Editing a nanobody against 6-carboxy-5,6,7,8-tetrahydropterin synthase

The nanobody covered a surface of short strands, loops and helix, where histidines and glutamates lay among hydrophobic side chains. The target was 6-carboxy-5,6,7,8-tetrahydropterin synthase from a Pseudobdellovibrionaceae bacterium, possibly one domain of it. All structures here were predicted, and every verdict on binding was computed from them rather than measured.

Target sequence: MKNQNHKIPPSSPNPPIPSVELKLDFFLESARFLKFLPSTHPCAQLHGHSFKVILAFRGSIQPQIGWLEDYVVLEKKLRPILKQLDHQVLNEIPGLENPTTELICVWLYDKIKRKIKSLHQVTIRETHNTECSYPI

Starting nanobody: QVKLQESGGGLVQPGGSLRLSCASSVPLSSFKIVGWYRQAPGKQRELVAGIFNPDKAYYADSVKGRFTISRDDAKNTVFLQMNSLTTEDTAVYYCNAKLSSGYGGEFYWGQGTQVTVSS

The two are predicted to dock like this:
């Protein structure tokens, strides 16, 4: 015994939970030198860089609360990791003895992903027209 | 226009001390980083120590605990105190700095000062 009402549109099925990407950006001031370059290369000298770090987080919107992640919680987890790089000589950091932008990306991804599973990608811009992203 | 001048080198016996000076013709606040480098005969120039805004010091492993970098903004001078010297520290010592800019600025080098550690 089935009762179907053709005048009322069927209730929408539960739509897929939307997936979103949340991006946060941070600025770091760090020093580094790249020791495998010839000693005459400018990057072989100890020098300072301003880095823009863009962190992309992905996941489903939480049903009742309506966000991906609590920003306050994210910032508390991110702050100790970012402080390891900010105003530091990167070469003294374990795992960053040769701190190319690419290796900084990988290092940051690995450190943050262990604490925040929604991390999708780390992007570092060191100039207005260059950037490195990891993973792809 | 920017000039760096090293001084304080000389001949010293093993275990002795020297203090090198790097005098700047402009305020040290014009630089984000000042570094000390050395070059022994037949070797590549190597970073020895650096001082990064405002007082973060870096030391190569070979000199940690023996060398101390410092700055005196009133004198426009960066110092390298070298203690417990060995013959392996024999080299010409250079300071360098870069004006506070990204990739666009040039490094300024001093002329160098000879340090010789010999019995």
């Amino acid at each position: 015994m089935k009762n179907q009402n053709h005048k009322i549109p069927p209730s929408s099925p539960n739509p897929p939970i939307p997936s979103v990407e949340l991006k946060l950006d941070f600025f770091l001031e760090s020093a580094r030198f790249l020791k495998f370059l010839p000693s005459t290369h400018p990057c072989a000298q100890l020098h300072g860089h301003s880095f823009k770090v863009i962190l992309a987080f992905r996941g489903s919107i939480q049903p009742q609360i309506g966000w991906l992640e609590d920003y306050v919680v994210l910032e508390k987890k991110l702050r100790p990791i970012l402080k390891q790089l900010d105003h530091q000589v990167l070469n003294e950091i374990p795992g960053l003895e040769n701190p190319t932008t690419e290796l900084i990306c990988v290092w940051l991804y690995d450190k943050i992903k262990r604490k925040i599973k929604s991390l999708h990608q780390v992007t570092i811009r060191e100039t207005h027209n260059t950037e490195c992203s990891y993973p792809i | 226009q920017v000039k760096l001048q090293e001084s304080g080198g000389g001949l010293v016996q093993p275990g002795g001390s020297l203090r090198l000076s790097c005098a700047s013709s402009v305020p040290l606040s014009s630089f984000k980083i000042v570094g000390w480098y050395r070059q022994a005969p037949g070797k590549q120039r190597e970073l020895v120590a650096g001082i990064f805004n405002p007082d973060k010091a870096y030391y190569a492993d070979s000199v940690k605990g023996r060398f101390t970098i410092s700055r005196d903004d009133a004198k426009n001078t960066v110092f390298l105190q070298m203690n417990s010297l060995t013959t392996e520290d024999t080299a010409v010592y250079y300071c360098n700095a870069k004006l506070s800019s990204g990739y666009g600025g040039e490094f300024y080098w001093g002329q160098g000062t000879q340090v010789t550690v010999s019995s």

Residues are numbered sequentially along each chain, not by an antibody scheme. Edits always refer to the binder. Each design was built on and compared with the template, the best design up to that point.

1. The edits F52->W, N53->P and F107->A seemed, in the prediction, to hurt binding. In CDR2, W52 kept the phenylalanine's contacts with target S30, A31, H87 and Q88 and added E29, while P53 gave up a marginal touch on target H87. In CDR3, F107 had rested against target P42 and Q45, but alanine hardly reached Q45. That lost packing may have outweighed the gains, including new contacts from binder K98.

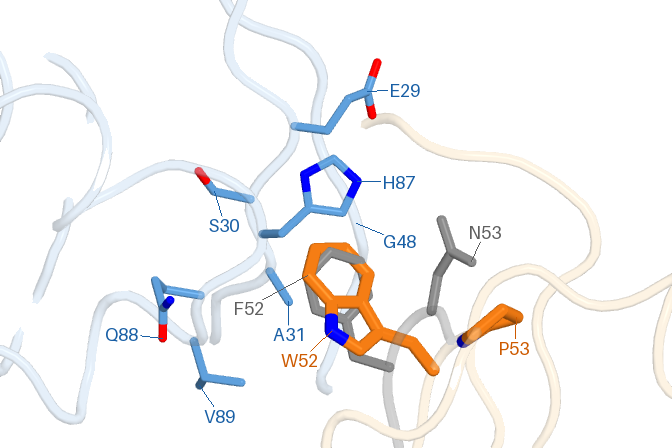
F52->W and N53->P near target E29, S30, A31, H87 and Q88, with old side chains gray, new ones orange and target residues blue. Only one of the repeated predictions is pictured each time, with dashes for its possible hydrogen bonds; a bond that most other predictions lack is treated as absent in the text.

2. With G50->L, F52->L and Y103->F, the nanobody was predicted to bind far more loosely than the template, and could not be placed reliably. In CDR2, G50 had just grazed target L46, so a leucine there may have crowded the interface. Changes to F52's packing, or to that of CDR3's Y103 on target T127, could also have contributed.

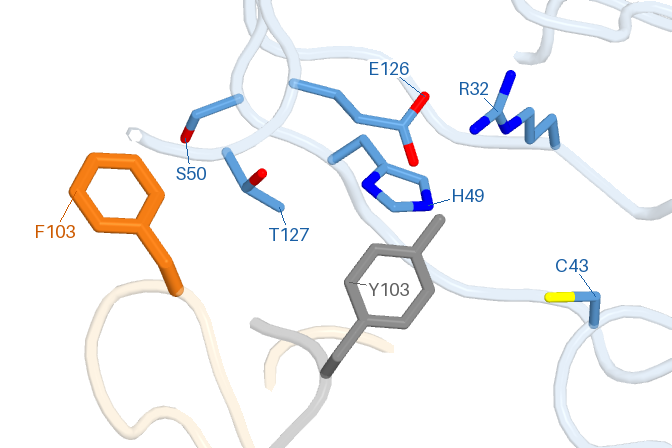
Y103->F, overlaid on the template's pose, near target H49, E126 and T127.

3. The variant carrying I33->Q, N53->T and K56->R was a much worse binder in the prediction, with no dependable pose. I33 in CDR1 had lain against target L46 and H47, and in CDR2 N53 had brushed target H87 while K56 hydrogen-bonded to target Q88. A long, polar glutamine may have fitted the isoleucine's place poorly, but no edit was isolated.

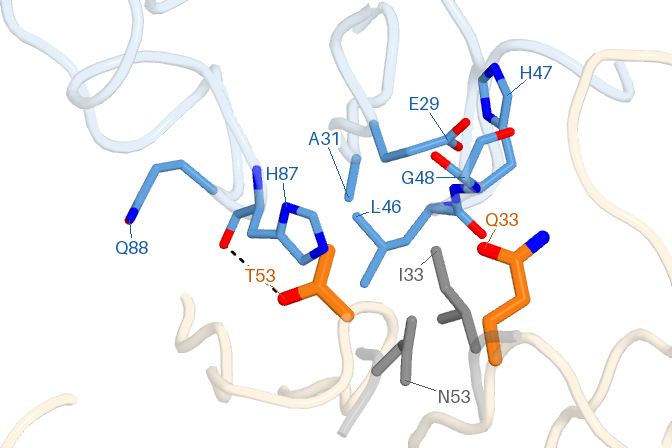
I33->Q and N53->T near target L46, H47, H87 and Q88.

4. Under Y58->K and N96->L, predicted affinity fell sharply and the pose became uncertain. Y58 in CDR2 had covered target F33, V89 and E92, whereas N96 in CDR3 scarcely met target Q45. Lysine might pair with a glutamate, but it lacks a flat face for the hydrophobic neighbors, a plausible cost.

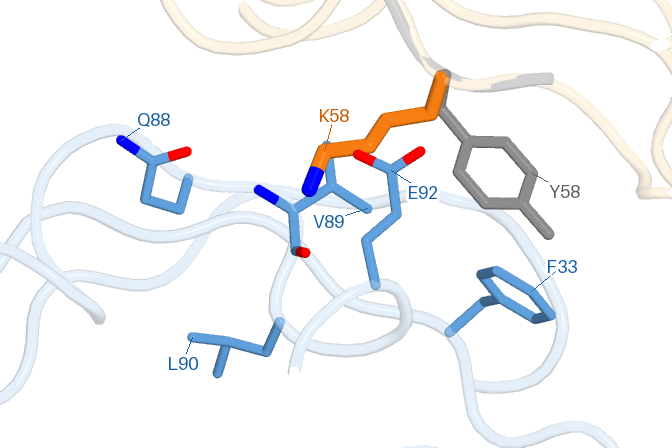
Y58->K, overlaid on the template's pose, near target F33, V89 and E92.

5. Y58->W with N96->Q appeared to weaken modelled binding. Tryptophan kept the tyrosine's packing and added a hydrogen bond to target E92, and Q96 formed one to target Q45. The contacts did not explain the decline, a reminder that extra hydrogen bonds need not improve a design.

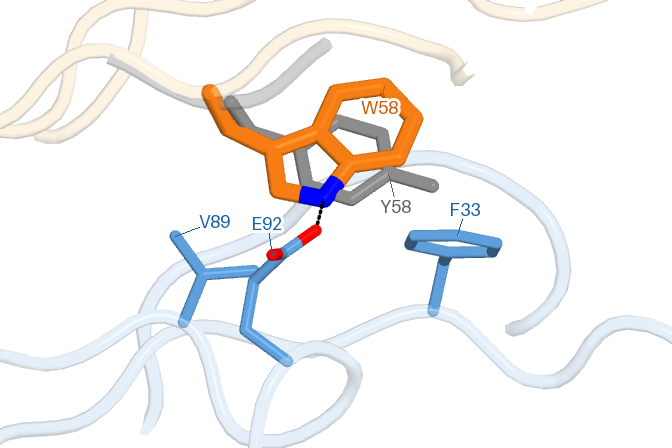
Y58->W beside target F33, V89 and E92.

6. Y58->F and Y103->G gave a binder expected to be far looser than the template, without a trustworthy pose. The first edit removed a hydroxyl from the ring beside target E92, and the second removed the whole side chain that had met target T127. Either loss, or a more flexible CDR3, could have been responsible.

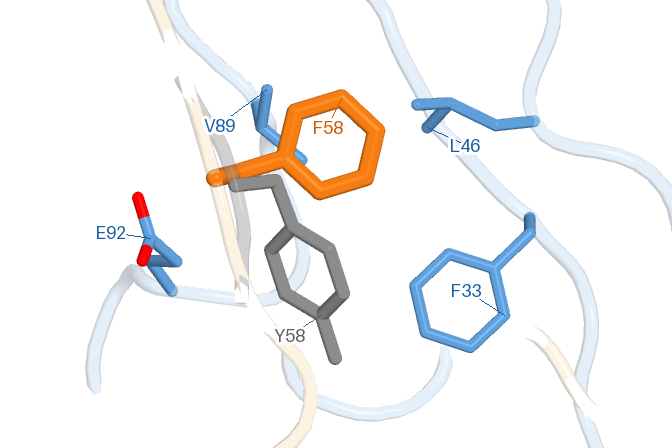
Y58->F, overlaid on the template's pose, near target F33, L46, V89 and E92.

7. The K98->N, S100->D variant was a better predicted binder and became the template. Neither original CDR3 residue had held a steady contact. N98 now lay against target H47 and hydrogen-bonded to the backbone of target G48, a job suited to a short amide, while D100 found no stable partner. Binder F52 also reached target E29, and binder D55 bonded to target H87. The contacts pointed toward N98, though the edits were not separated.

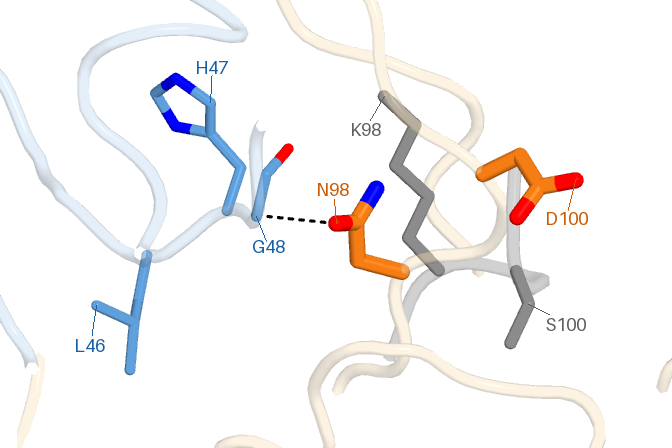
K98->N and S100->D near target L46, H47 and G48.

8. With N53->H, K56->N and A57->H in CDR2, computed affinity was lowered. K56 had been making a salt bridge to target E92 as well as its bond to Q88, and asparagine traded both for a bond to the backbone of target H87. H53 leaned on that histidine, H57 had no steady partner, and binder K64 took up E92. Binder D55 and N98 lost their recently gained contacts.

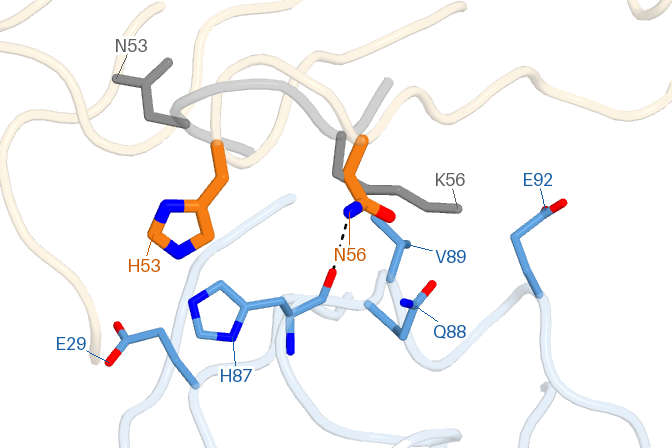
K56->N and N53->H near target H87, Q88 and E92.

9. K56->N alone was predicted to hurt binding badly. The shorter, neutral side chain merely rested on target H87, giving up Q88 and E92, and the contacts from binder D55 to target H87 and binder Q44 to target S39 disappeared. Position 56 apparently needed reach, positive charge or both. The accompanying edits in design 8 may have cushioned this loss.

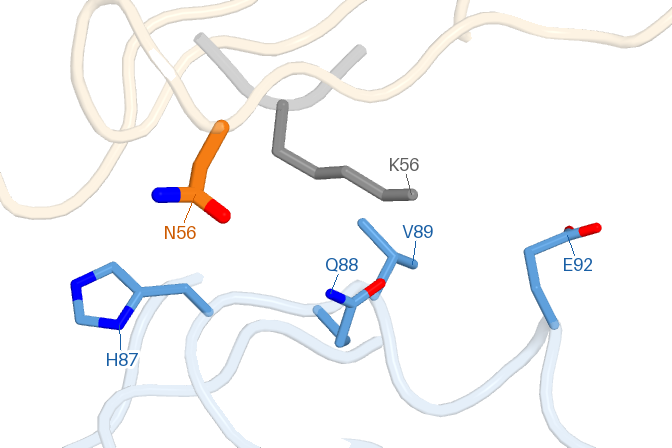
K56->N near target H87, Q88, V89 and E92.

10. K56->R, Y103->D and G104->A produced a binder predicted to be about as tight as the template, which was retained. Arginine, also long and positive, preserved both links to target Q88 and E92. D103 exchanged packing on target T127 for a hydrogen bond to H49, but sat near the like charge of target E126. A104 made no steady contact, and binder N98 slipped off target H47. Gains and losses may have cancelled.

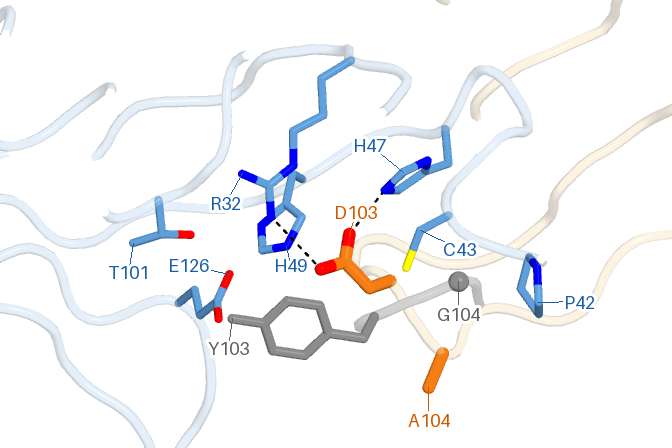
Y103->D and G104->A near target H47, H49 and E126.

11. The I33->T variant bound better in the prediction and was carried forward. Threonine kept the isoleucine's packing on target L46 and H47 and added a hydrogen bond to the L46 backbone. Since this edit came alone, the gain belonged to it, probably because a small branched side chain could both fill the space and present a hydroxyl.

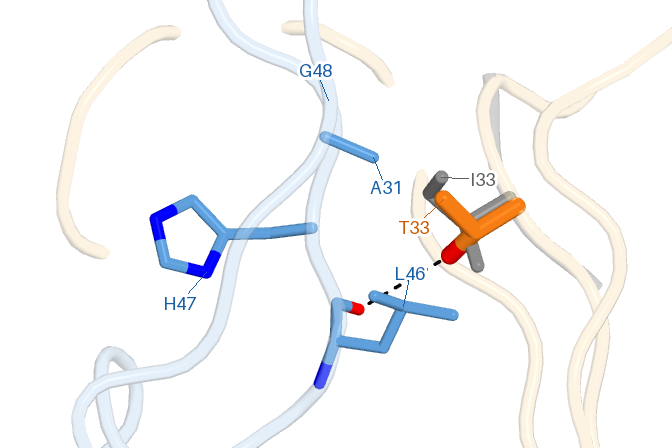
I33->T beside target A31, L46, H47 and G48.

12. After P54->N and F107->G, expected affinity dropped. N54 lost the proline's faint contact with target H87, and G107 barely approached target Q45, where the ring had covered P42, Q45 and H47. Binder N96 and N98 gained bonds to target Q45, but binder K32, D55 and N98 shed other contacts. As in design 1, stripping position 107 was a likely cost.

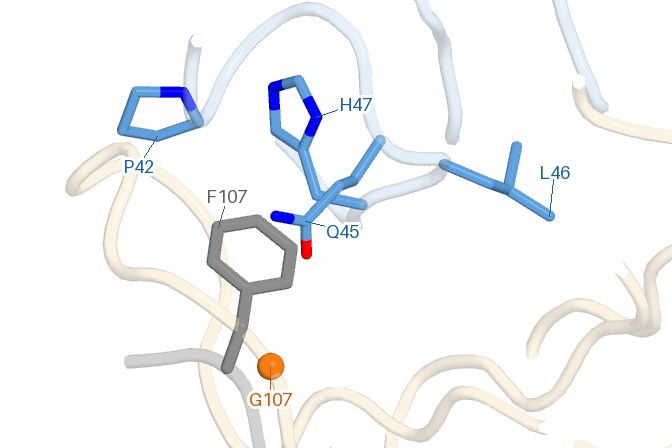
F107->G near target P42, Q45 and H47.

13. F52->D with F107->L seemed very damaging to predicted binding, and no reliable pose emerged. Both rings had been packed against the target. Aspartate would put a negative charge near target E29 and bury it beside A31, which made it the likelier culprit, although the leucine was not tested separately.

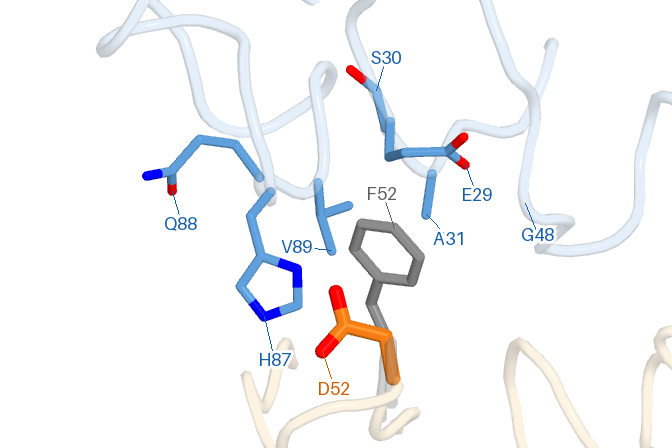
F52->D, overlaid on the template's pose, near target E29, S30, A31 and H87.

14. F52->L, G105->P and F107->H yielded a tighter predicted binder, which became the template. L52 kept the ring's contacts except target E29, and binder P54 and K56 settled against target H87. In CDR3, P105 met target P42, C43 and H47, where glycine had made no steady contact, and may have stiffened the loop. H107 left target H47 but still covered P42 and Q45, adding a hydrogen bond to the P42 backbone. Credit could not be divided, but L52 was evidently tolerable here despite design 2.

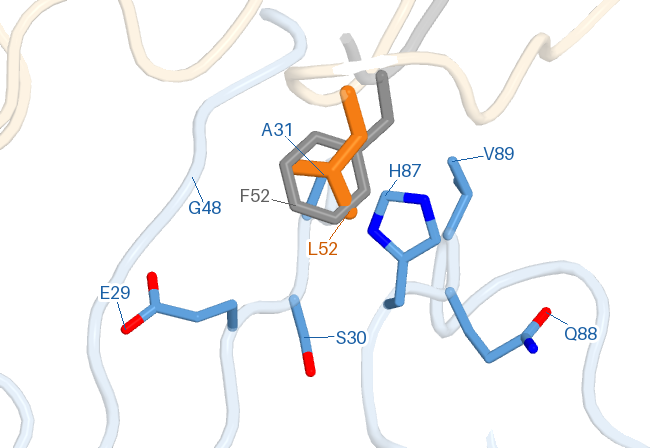
F52->L near target S30, A31, H87 and Q88.

15. The K32->L, T33->A, D100->E variant was modelled as a far worse binder. In CDR1, leucine kept contact with target G48 but lost the lysine's salt bridge to E29 and hydrogen bond to S50. Alanine still touched target L46 but lost the backbone bond and H47. E100 preserved a bond to target H49 that D100 had by then formed, so the CDR1 losses were the probable cause, along with loosened CDR2 packing.

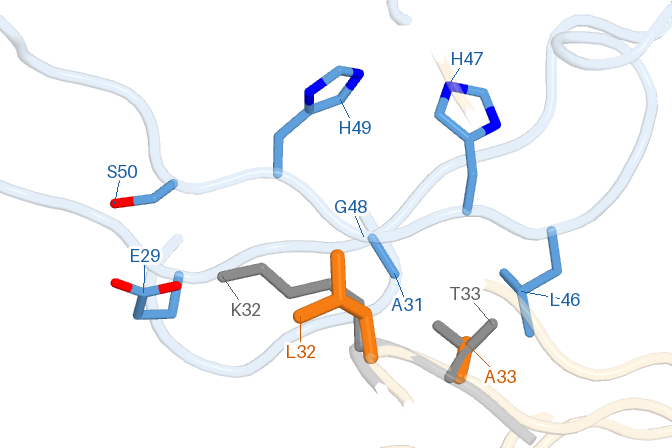
K32->L and T33->A near target E29, L46, H47 and S50.

16. With Y58->W and G102->P, predicted affinity was essentially unchanged, and the template stayed. W58 covered the same target residues as tyrosine. In CDR3, G102 had made a backbone-to-backbone hydrogen bond with target H128, which proline replaced with packing. Binder K56 gained a salt bridge to target E92. Taken with design 5, this suggested that the larger ring offered no clear advantage.

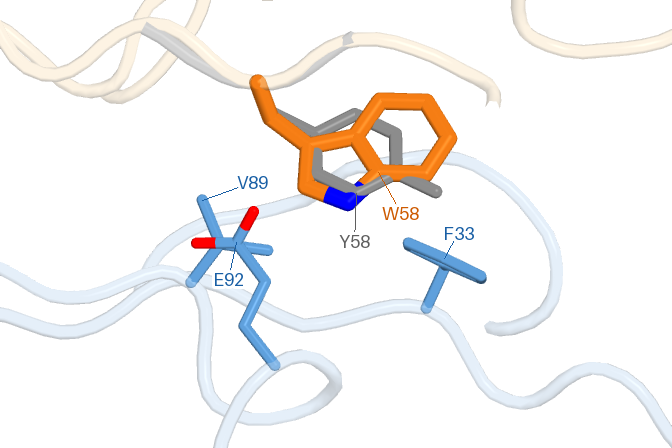
Y58->W against target F33, V89 and E92.

17. G102->R and P105->G appeared to impair computed binding. R102 lost the backbone bond to target H128 and only skimmed T127, while G105 gave up nearly all the proline's packing. New contacts from binder S101 and H107 did not compensate. The result fitted a useful role for P105 without proving it.

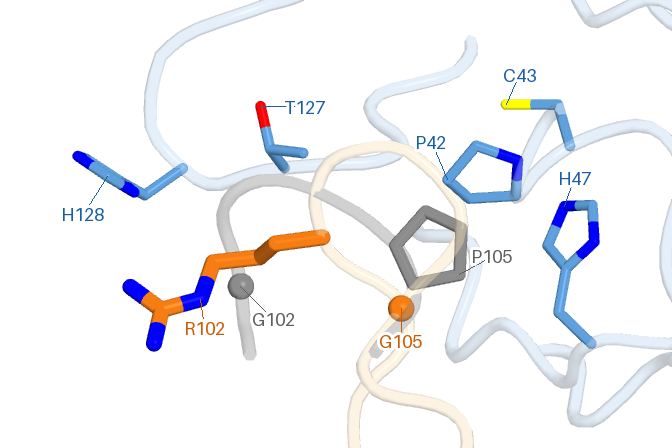
P105->G and G102->R near target P42, C43, H47, T127 and H128.

18. P54->E and N98->D made a binder predicted to be looser than the template. E54 lost the proline's packing on target H87, and binder D55 lost its bond to the same histidine. D98 kept the asparagine's contacts with target H47 and G48, so the visible damage lay in CDR2, though a charge at 98 may have carried its own cost.

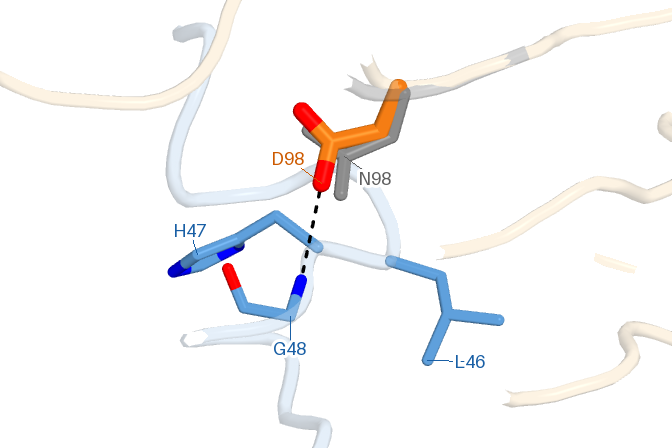
N98->D beside target L46, H47 and G48.

The best design overall was design 14, predicted to bind far better than the start, with a confidently modelled interface. It carried I33->T, F52->L, K98->N, S100->D, G105->P and F107->H.

Final nanobody: QVKLQESGGGLVQPGGSLRLSCASSVPLSSFKTVGWYRQAPGKQRELVAGILNPDKAYYADSVKGRFTISRDDAKNTVFLQMNSLTTEDTAVYYCNANLDSGYGPEHYWGQGTQVTVSS

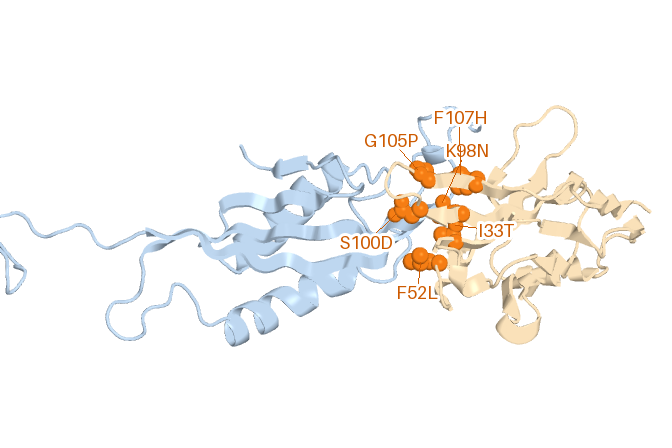
The whole final complex, with the target pale blue, the binder pale orange and side chains that differ from the start as orange spheres.

On this target, the predictions favored compact side chains that could pack while hydrogen-bonding to exposed backbone: binder T33 at target L46, N98 at target G48 and H107 at target P42. They favored long, positive residues at binder 32, facing target E29, and at 56, near target Q88 and E92. Hydrophobic or aromatic packing suited binder 52 against target A31 and H87, 58 against target F33 and V89, and the prolines at 54 and 105. Binder D55 and D100 bonded to target histidines, G102 and Y103 met target H128, and the unedited framework residues Y37, Q44, L47 and W109 covered target F33, S39, Q45 and L46.

The predictions disfavored asparagine at binder 56 most directly. On the weaker evidence of combined edits, they also argued against bulk at 50, charge at 52 or 58, glutamine or alanine at 33, a neutral side chain at 32, and shrinking 105 or 107 to almost nothing.